Client: The surface this binder covers is a lysine-rich face of the target, where charged side chains surround aromatic and greasy ones on neighbouring strands, with loops and a short stretch of helix at the edges. The target is a DUF3788 domain-containing protein from Bacteroidota, and the binder is a nanobody. Residues are counted straight along each chain, not by an antibody scheme.

Target sequence: MEAQMLLRDADIFPSDKILEEALGKNIHNVLLSFLEAVTNKEYGLVIEWRYYNDGKAWLGKAVYKKKTIFWLSVWEGFFKTSFFFTEKHLEAIAELDISETIKDEFAKAKTIGKLISMIFDVNKEDQLDDLLTVVRFKKSLK

Starting binder: QVQLVESGGGLVQAGGSLRLSCAASGSTFDYEAMGWYRQAPGKQRELVAAIDSDGEIYYADSVKGRFTLSRDNAKNTVYLQMNSLKPEDTAVYYCNVFLFFSYWGQGTQVTVSS

Modelled complex:
Amino acid sequence: MEAQMLLRDADIFPSDKILEEALGKNIHNVLLSFLEAVTNKEYGLVIEWRYYNDGKAWLGKAVYKKKTIFWLSVWEGFFKTSFFFTEKHLEAIAELDISETIKDEFAKAKTIGKLISMIFDVNKEDQLDDLLTVVRFKKSLK
Amino acid sequence: QVQLVESGGGLVQAGGSLRLSCAASGSTFDYEAMGWYRQAPGKQRELVAAIDSDGEIYYADSVKGRFTLSRDNAKNTVYLQMNSLKPEDTAVYYCNVFLFFSYWGQGTQVTVSS
């Protein structure tokens, strides 16, 4: 079964209720924990939701000051966070205290020009420590 | 959401110059990267120059020192100034914008005669 991207109706803003309906209660609780952590005073991120016609989906963009930290998309069975890095970050990422699974997937990622994606498909709370480590790392750049 | 308008290609003798432009239109525009790729007949499309959201500019080794990428944020436009053109620069040049989804222009032909 292929994972299906959700939030595809431009007329339906992804309110908290809509997000819970899309993800189910358990995964929605993980999303709430993650969003609370990254939007608190220490992390300082702002989440901006917009509908993108070319992908026909609502996406969340997590911004720190003027810098995009990650993209948030909602799929059947998980939410996805997408980080973009370049070759200059490879050595530092290899040294992050995150699971080897994430590092292995990043090492195999297809490039988009000079951009290399790091993807989290999140459906469990125990994934959040690694995810927050990457958020802090991305915030610290430049 | 994103529409790309390219211009500036043409025929030029070796040693000459051309300036390509690519205007991105839509609502408030931000991107992870914007720039230019090129494809010569029988070859793979290759990155020429790109600017990321932090303002860092990347060039292919084959064009460094000869090509200059610049950006006009007020117009959401990038420019590629191509100096000291060589026959091997002959290709179709494509504007590319990446903002989670990848958007491509129609391409503009650059032909450099010896």
């Amino acid at each position: 079964m292929e994972a299906q991207m959700l939030l595809r109706d431009a007329d339906i803003f992804p309110s908290d209720k809509i997000l819970e309906e899309a993800l189910g209660k358990n995964i929605h609780n993980v999303l709430l924990s993650f969003l609370e952590a990254v939007t608190n005073k220490e992390y300082g991120l702002v989440i901006e939701w917009r509908y993108y016609n070319d992908g026909k989906a609502w996406l969340g963009k997590a911004v720190y000051k003027k810098k995009t930290i990650f993209w948030l998309s909602v799929w059947e069975g998980f939410f996805k966070t997408s980080f973009f890095f370049t070759e200059k970050h490879l050595e530092a990422i290899a040294e992050l205290d995150i699971s080897e699974t994430i590092k292995d997937e990043f090492a195999k990622a297809k490039t988009i020009g000079k951009l290399i994606s790091m993807i989290f498909d999140v459906n469990k709370e125990d994934q959040l420590d690694d995810l927050l480590t990457v958020v802090r790392f991305k915030k610290s750049l430049k | 959401q994103v529409q790309l308008v390219e211009s500036g290609g043409g025929l030029v003798q070796a040693g000459g110059s051309l300036r390509l432009s690519c205007a991105a239109s839509g609502s408030t525009f931000d991107y992870e990267a914007m720039g230019w790729y090129r494809q010569a007949p029988g070859k793979q499309r290759e990155l020429v120059a790109a600017i990321d959201s932090d303002g860092e500019i990347y060039y292919a080794d084959s064009v460094k020192g000869r090509f200059t990428l610049s950006r006009d944020n007020a117009k959401n436009t990038v420019y590629l100034q191509m100096n000291s053109l060589k026959p091997e620069d002959t290709a179709v040049y494509y504007c590319n914008v990446f903002l989670f989804f990848s958007y491509w222009g129609q391409g503009t032909q650059v032909t450099v005669s010896s």

How does the starting binder sit there?

Consultant: Every structure and every ranking discussed here is a computed prediction, and any of them may be mistaken. In the model, the third binding loop brings Phe98, Phe100 and Phe101 onto the target's greasy patch, which includes Leu59, Trp71, Phe84 and Leu115. Around it, the binder's Asp30 and Glu56 form salt bridges with the target's Lys61 and Lys88. Framework residues Gln1 and Leu47 also touch the target.

Client: The first round is Asp54Val + Tyr103Trp. What do the old residues do?

Consultant: Asp54, in the second loop, only grazes the target's Lys67 and Lys142, while Tyr103, in the third, rests against the target's Asp54. The pair is predicted to destabilize the complex strongly, so the working design stays as it is. The model finds no trustworthy placement, so there are no new contacts to read. Valine does remove a negative charge near two lysines, which may contribute.

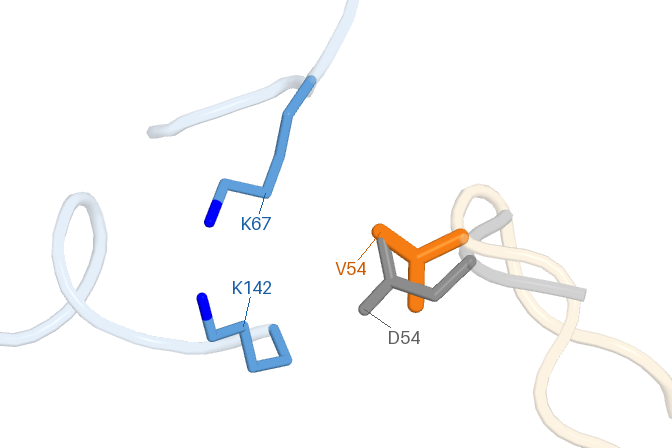
Asp54Val beside the target's Lys67 and Lys142, with the old side chain in gray, the new one in orange and the target's residues in blue. Each close-up shows one of several predicted models, with close polar atoms joined by dashes; the text follows the consensus of the predictions, so the two can differ.

Client: Next is Ala33Val + Tyr58Gln. Ala33, in the first loop, touches the target's Leu115, and Tyr58, by the second loop, lies on its Lys114.

Consultant: This round ranks far lower, and neither substitution is kept. Again the predicted docking is too uncertain to show what replaces those contacts. Glutamine lacks tyrosine's aromatic ring, a possible factor, but the two changes can't be separated.

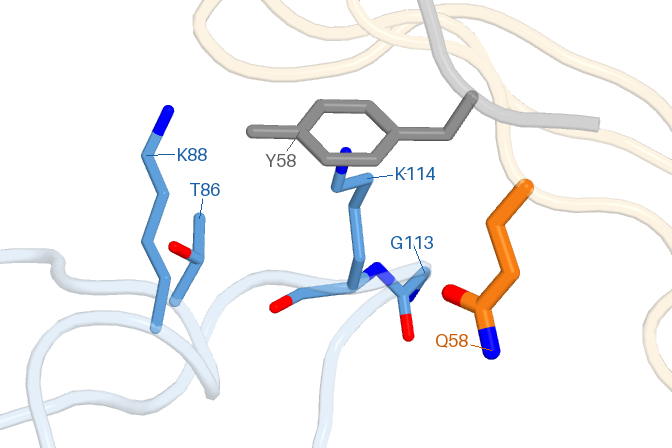
Tyr58Gln near the target's Thr86, Lys88, Gly113 and Lys114.

Client: What about Glu32Phe + Tyr103Leu? Glu32 hydrogen-bonds to the target's Trp71 and packs against its Phe84, and Tyr103 still covers the target's Asp54.

Consultant: A large predicted loss, so both substitutions are dropped. No reliable pose emerges here either. Phenylalanine's side chain cannot make the hydrogen bond that glutamate makes to Trp71, which probably hurts, though the leucine may share the blame.

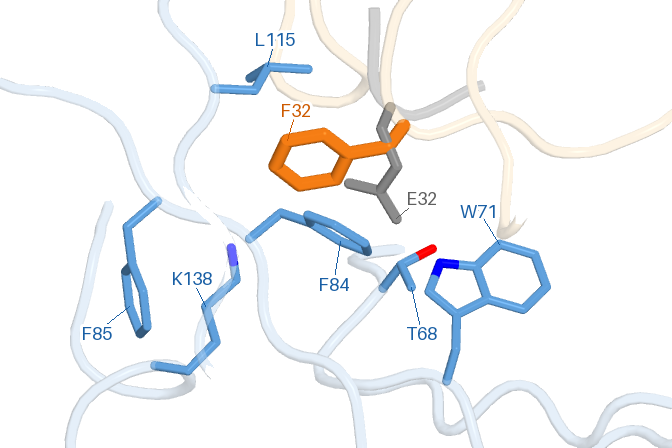
Glu32Phe near the target's Trp71, Phe84 and Leu115, with Thr68, Phe85 and Lys138 also drawn.

Client: Now Asp30Gly + Glu56Asp. These are the two acids that hold the target's Lys61 and Lys88.

Consultant: The pair is predicted to improve binding, and both substitutions enter the working design. Gly30 gives up the salt bridge to Lys61, but its backbone now hydrogen-bonds to the target's Thr68. Asp56 keeps the bridge to Lys88. Next door, the binder's Phe29 gains a backbone hydrogen bond to Lys61 and packs against the target's Val63 and Lys66. Glycine's small size may let the loop settle this way, but the round doesn't show which substitution matters more.

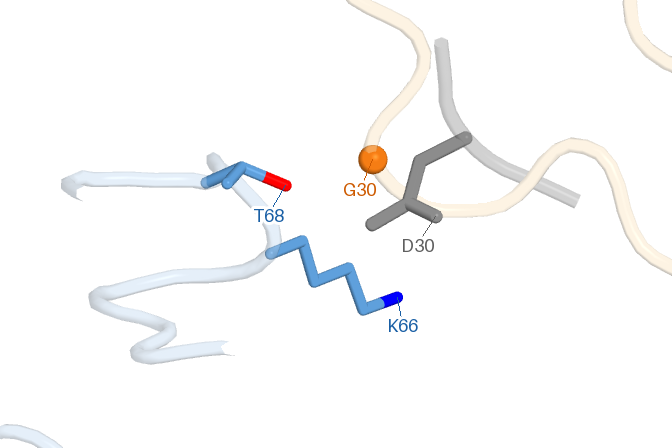
Asp30Gly near the target's Lys66 and Thr68, with the old binder laid onto the new pose.

Client: Phe29 has only just gained those contacts, and the next round is Phe29Asp alone.

Consultant: It is predicted to be helpful, and Asp29 is carried forward. The backbone hydrogen bond to the target's Lys61 remains, while the packing on Val63 and Lys66 disappears. A negative charge near lysines is a plausible reason, although no salt bridge from Asp29 appears in the model.

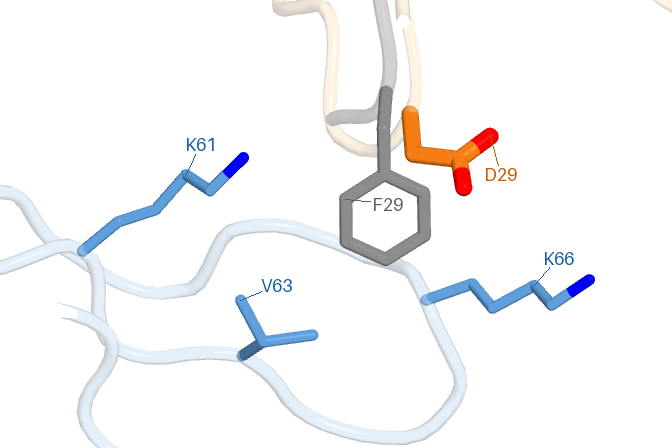
Phe29Asp near the target's Lys61, Val63 and Lys66.

Client: Then Asp52Asn + Phe98Trp. In the working design, Asp52 forms a salt bridge with the target's Lys88, and Phe98 packs on its Phe84, Ile112 and Leu115.

Consultant: Together they are predicted to impair binding severely, and the working design is unchanged. Asn52 merely brushes Leu115, and Trp98 no longer reaches Phe84. The binder's Asp54 also loses its salt bridge with Lys67 and its packing on Lys142. Asparagine has no charge to offer Lys88, which likely costs something, but the tryptophan's share is unknown.

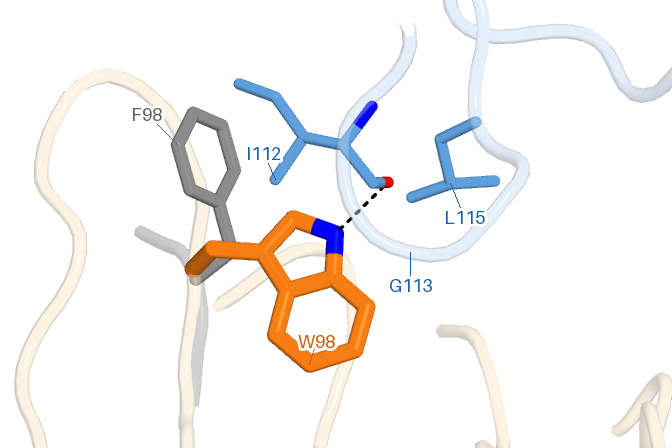
Phe98Trp near the target's Ile112, Gly113 and Leu115, with the old binder laid onto the new pose.

Client: Does Asp29Phe + Ser53Asn do any better? Asp29 offers its backbone to the target's Lys61, and Ser53 lies lightly against Lys67.

Consultant: It ranks lower, so Asp29 and Ser53 stay. Phe29 recovers its packing on Val63 and Lys66 and keeps the backbone bond, Asn53 makes only light contacts, and the binder's Tyr58 adds packing on the target's Thr86. More contact, then, but a worse prediction. Losing the acid near the lysines could explain it, in line with the earlier round at position 29.

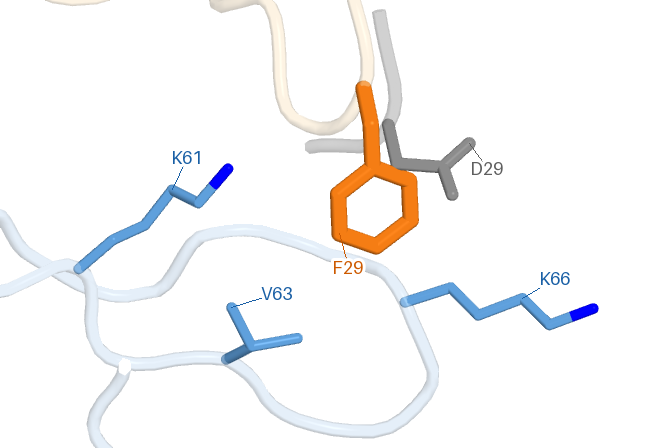
Asp29Phe near the target's Lys61, Val63 and Lys66.

Client: The next round is Tyr58Arg + Phe101Leu. Tyr58 packs on the target's Lys114, and Phe101 covers its Tyr52, Asp54, Gly55 and Leu59.

Consultant: The complex is predicted to be much less stable, and neither substitution survives. Arg58 still lies on Lys114, but Leu101 keeps only the target's Asp54. The binder's Asp54 loses Lys67 and Lys142, and its Tyr103 loses a hydrogen bond to the target's Asp54. Leucine is smaller than phenylalanine and not aromatic, and arginine puts positive charge beside a lysine; either could be to blame.

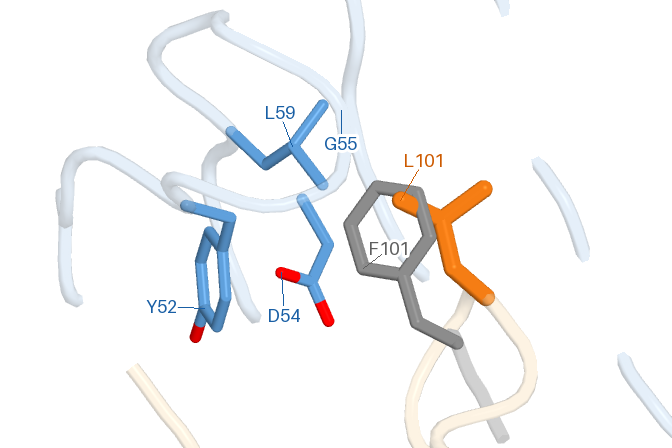
Phe101Leu near the target's Tyr52, Asp54, Gly55 and Leu59.

Client: And Gly30Lys + Leu99Tyr? Gly30 has its backbone bond to the target's Thr68, and Leu99 now packs on its Trp71.

Consultant: This is predicted to be very harmful, and the working design holds. Tyr99 stays on Trp71 and even adds a backbone hydrogen bond, whereas Lys30 only skims Lys66 and Thr68. The binder's Asp29 and Asp54 lose their contacts with the target's lysines. A lysine facing lysines probably repels, though the tyrosine isn't cleared.

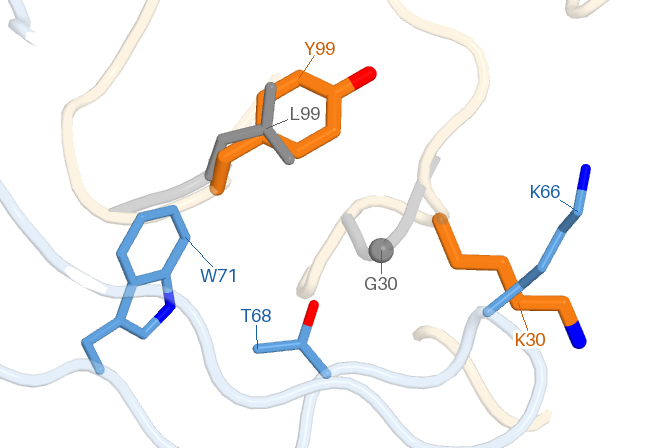
Leu99Tyr and Gly30Lys near the target's Lys66, Thr68 and Trp71.

Client: Ala33Tyr + Phe100Ser comes next. Ala33 touches the target's Leu115, and Phe100 packs on its Leu59, Trp71 and Phe84.

Consultant: Another heavy predicted loss; both are rejected. Tyr33 actually gains, packing on Gly113, Lys114 and Leu115 and hydrogen-bonding to the backbone of Lys114. Ser100, however, keeps only Trp71. Serine is small and polar, a poor filler for a greasy patch, so it is the likelier culprit, but the round doesn't prove it.

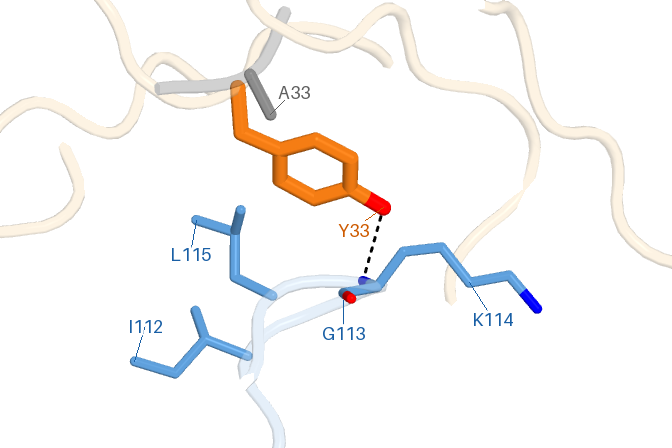
Ala33Tyr near the target's Ile112, Gly113, Lys114 and Leu115.

Client: Asp52Lys is tried alone, at the residue that bridges to the target's Lys88.

Consultant: It ranks far lower, and Asp52 remains. Lys52 packs on the target's Thr86 instead, and the binder's Asp54 and Tyr103 lose contacts as well. Reversing the charge swaps attraction to Lys88 for probable repulsion.

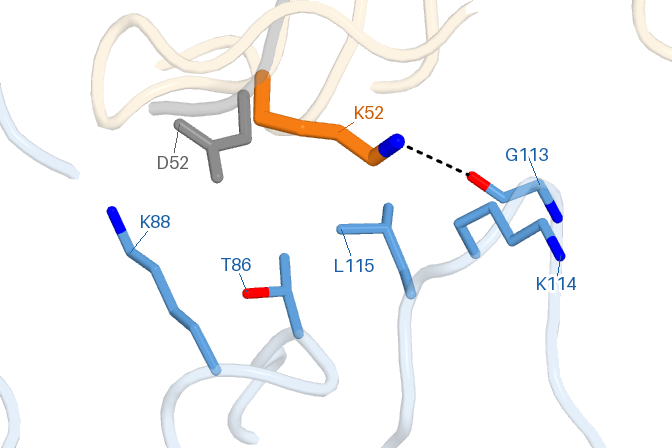
Asp52Lys near the target's Thr86, Lys88, Gly113, Lys114 and Leu115.

Client: What if Gly30Asp restores the original acid, now beside Asp29?

Consultant: That is predicted to impair binding, so Gly30 stays. The salt bridge to the target's Lys61 returns, and the backbone bond to Thr68 is kept. But Asp29 loses its backbone bond to Lys61, and Tyr103 its hydrogen bond to the target's Asp54. Those losses may outweigh the new bridge; the contacts alone don't settle it.

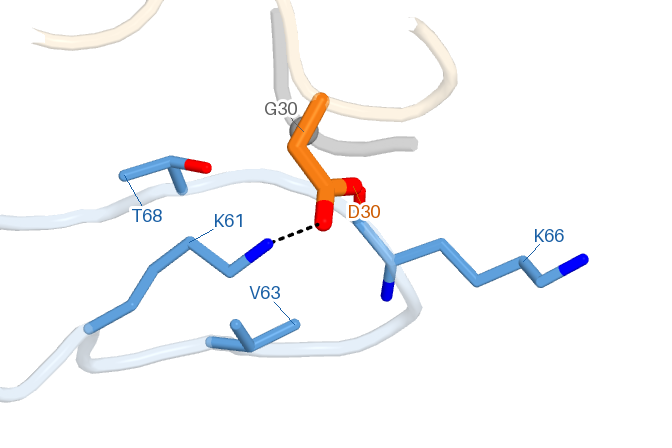
Gly30Asp near the target's Lys61, Val63, Lys66 and Thr68.

Client: Phe98His + Leu99Thr alters two residues on the greasy patch: Phe98 on the target's Phe84, Ile112 and Leu115, and Leu99 on its Trp71.

Consultant: The pair is predicted to destabilize the complex, and the working design keeps Phe98 and Leu99. Both new side chains touch the same target residues as before, but the binder's Phe100 loses Phe84. Histidine and threonine are more polar than what they replace, which probably suits this patch less.

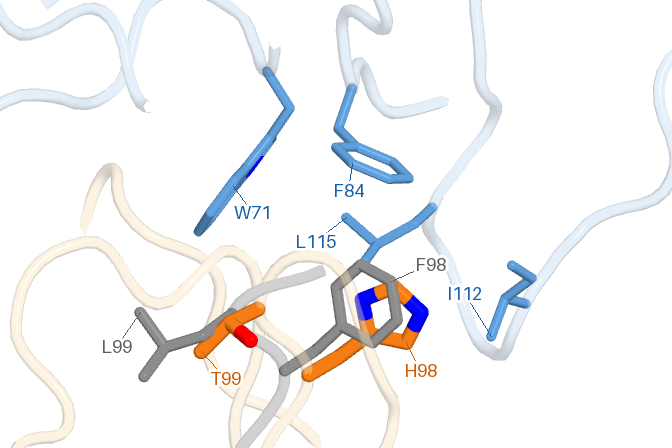
Phe98His and Leu99Thr near the target's Trp71, Phe84, Ile112 and Leu115.

Client: Now Ala33Leu + Asp54Glu. Ala33 still touches only the target's Leu115, while Asp54 bridges to its Lys67 and Lys88 and packs on Lys142.

Consultant: A predicted gain, and both substitutions join the working design. Leu33 spreads over Gly113, Lys114 and Leu115. Glu54 gives up Lys67 but keeps the bridge to Lys88, and adds hydrogen bonds to His89 and the backbone of Lys142. A larger greasy side chain and a longer acid plausibly both help, but their shares are not separated.

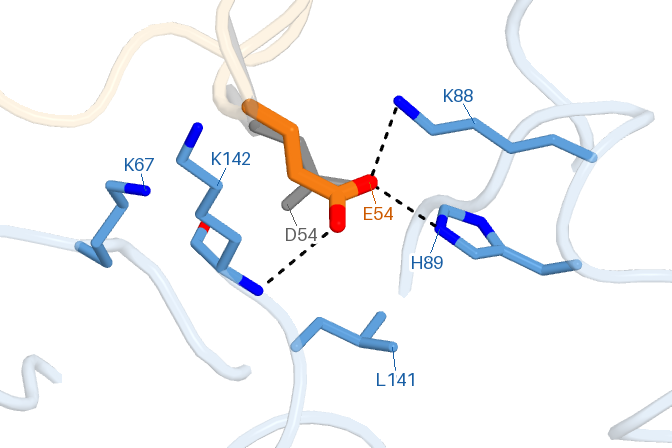
Asp54Glu near the target's Lys67, Lys88, His89, Leu141 and Lys142.

Client: And Leu33Asn + Tyr58Phe? Leu33 has those three contacts, and Tyr58 hydrogen-bonds to the target's Thr86 while packing on Lys114.

Consultant: It ranks lower, and neither is adopted. Asn33 keeps only Leu115, and Phe58 keeps Lys114 but loses the bond to Thr86. Phenylalanine has no hydroxyl, and asparagine is polar where leucine was greasy; either might explain the drop.

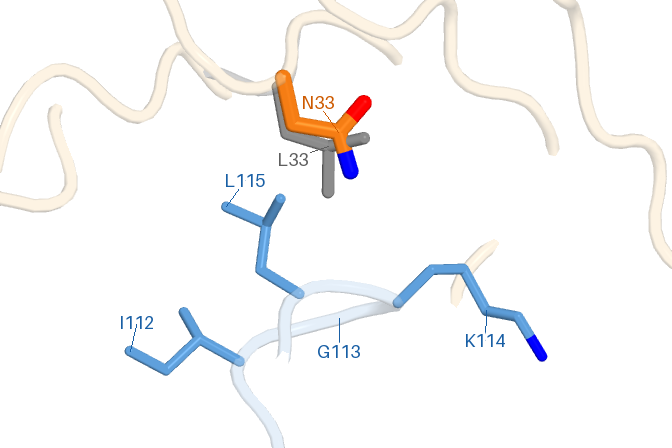
Leu33Asn near the target's Ile112, Gly113, Lys114 and Leu115.

Client: Which design comes out on top, then?

Consultant: The one carrying Phe29Asp, Asp30Gly, Ala33Leu, Asp54Glu and Glu56Asp, which is predicted to be far better than the start.

Final binder: QVQLVESGGGLVQAGGSLRLSCAASGSTDGYELMGWYRQAPGKQRELVAAIDSEGDIYYADSVKGRFTLSRDNAKNTVYLQMNSLKPEDTAVYYCNVFLFFSYWGQGTQVTVSS

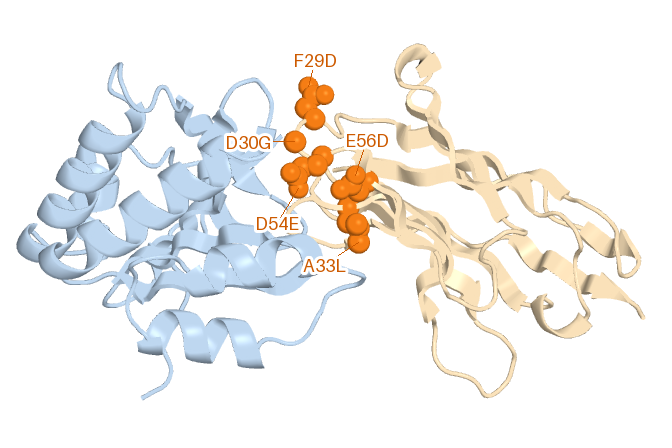
The whole final complex, with the target in pale blue, the binder in pale orange and the side chains that differ from the start as orange spheres.

Client: So what does this target want from a binder?

Consultant: The predictions favor acids facing the lysines. Position 52 is the clearest case: Asp52 bridges to the target's Lys88, and lysine there alone is strongly disfavored. Glu54 and Asp56 serve the same lysine, though each arrived alongside another substitution. Asp29 is favored over phenylalanine, on its own in one direction and with a companion change in the other.

An acid is not welcome everywhere, though. At position 30 the predictions favor glycine, with its backbone bonded to the target's Thr68; aspartate alone ranks lower there despite its salt bridge.

The centre calls for greasy and aromatic side chains: Phe98, Leu99, Phe100 and Phe101 on the target's Leu59, Trp71, Phe84 and Leu115, with Leu33 alongside. Polar or smaller replacements there fare worse, but always in pairs, so no single position is proven. Bulk is no guarantee either, since the round with Trp98 also fails.

Tyr58 and Tyr103 look worth keeping for both ring and hydroxyl, and Glu32 for its bond to Trp71, with the same caution about paired changes. Above all, avoid adding positive charge near the lysines, and don't judge a substitution by its number of contacts alone.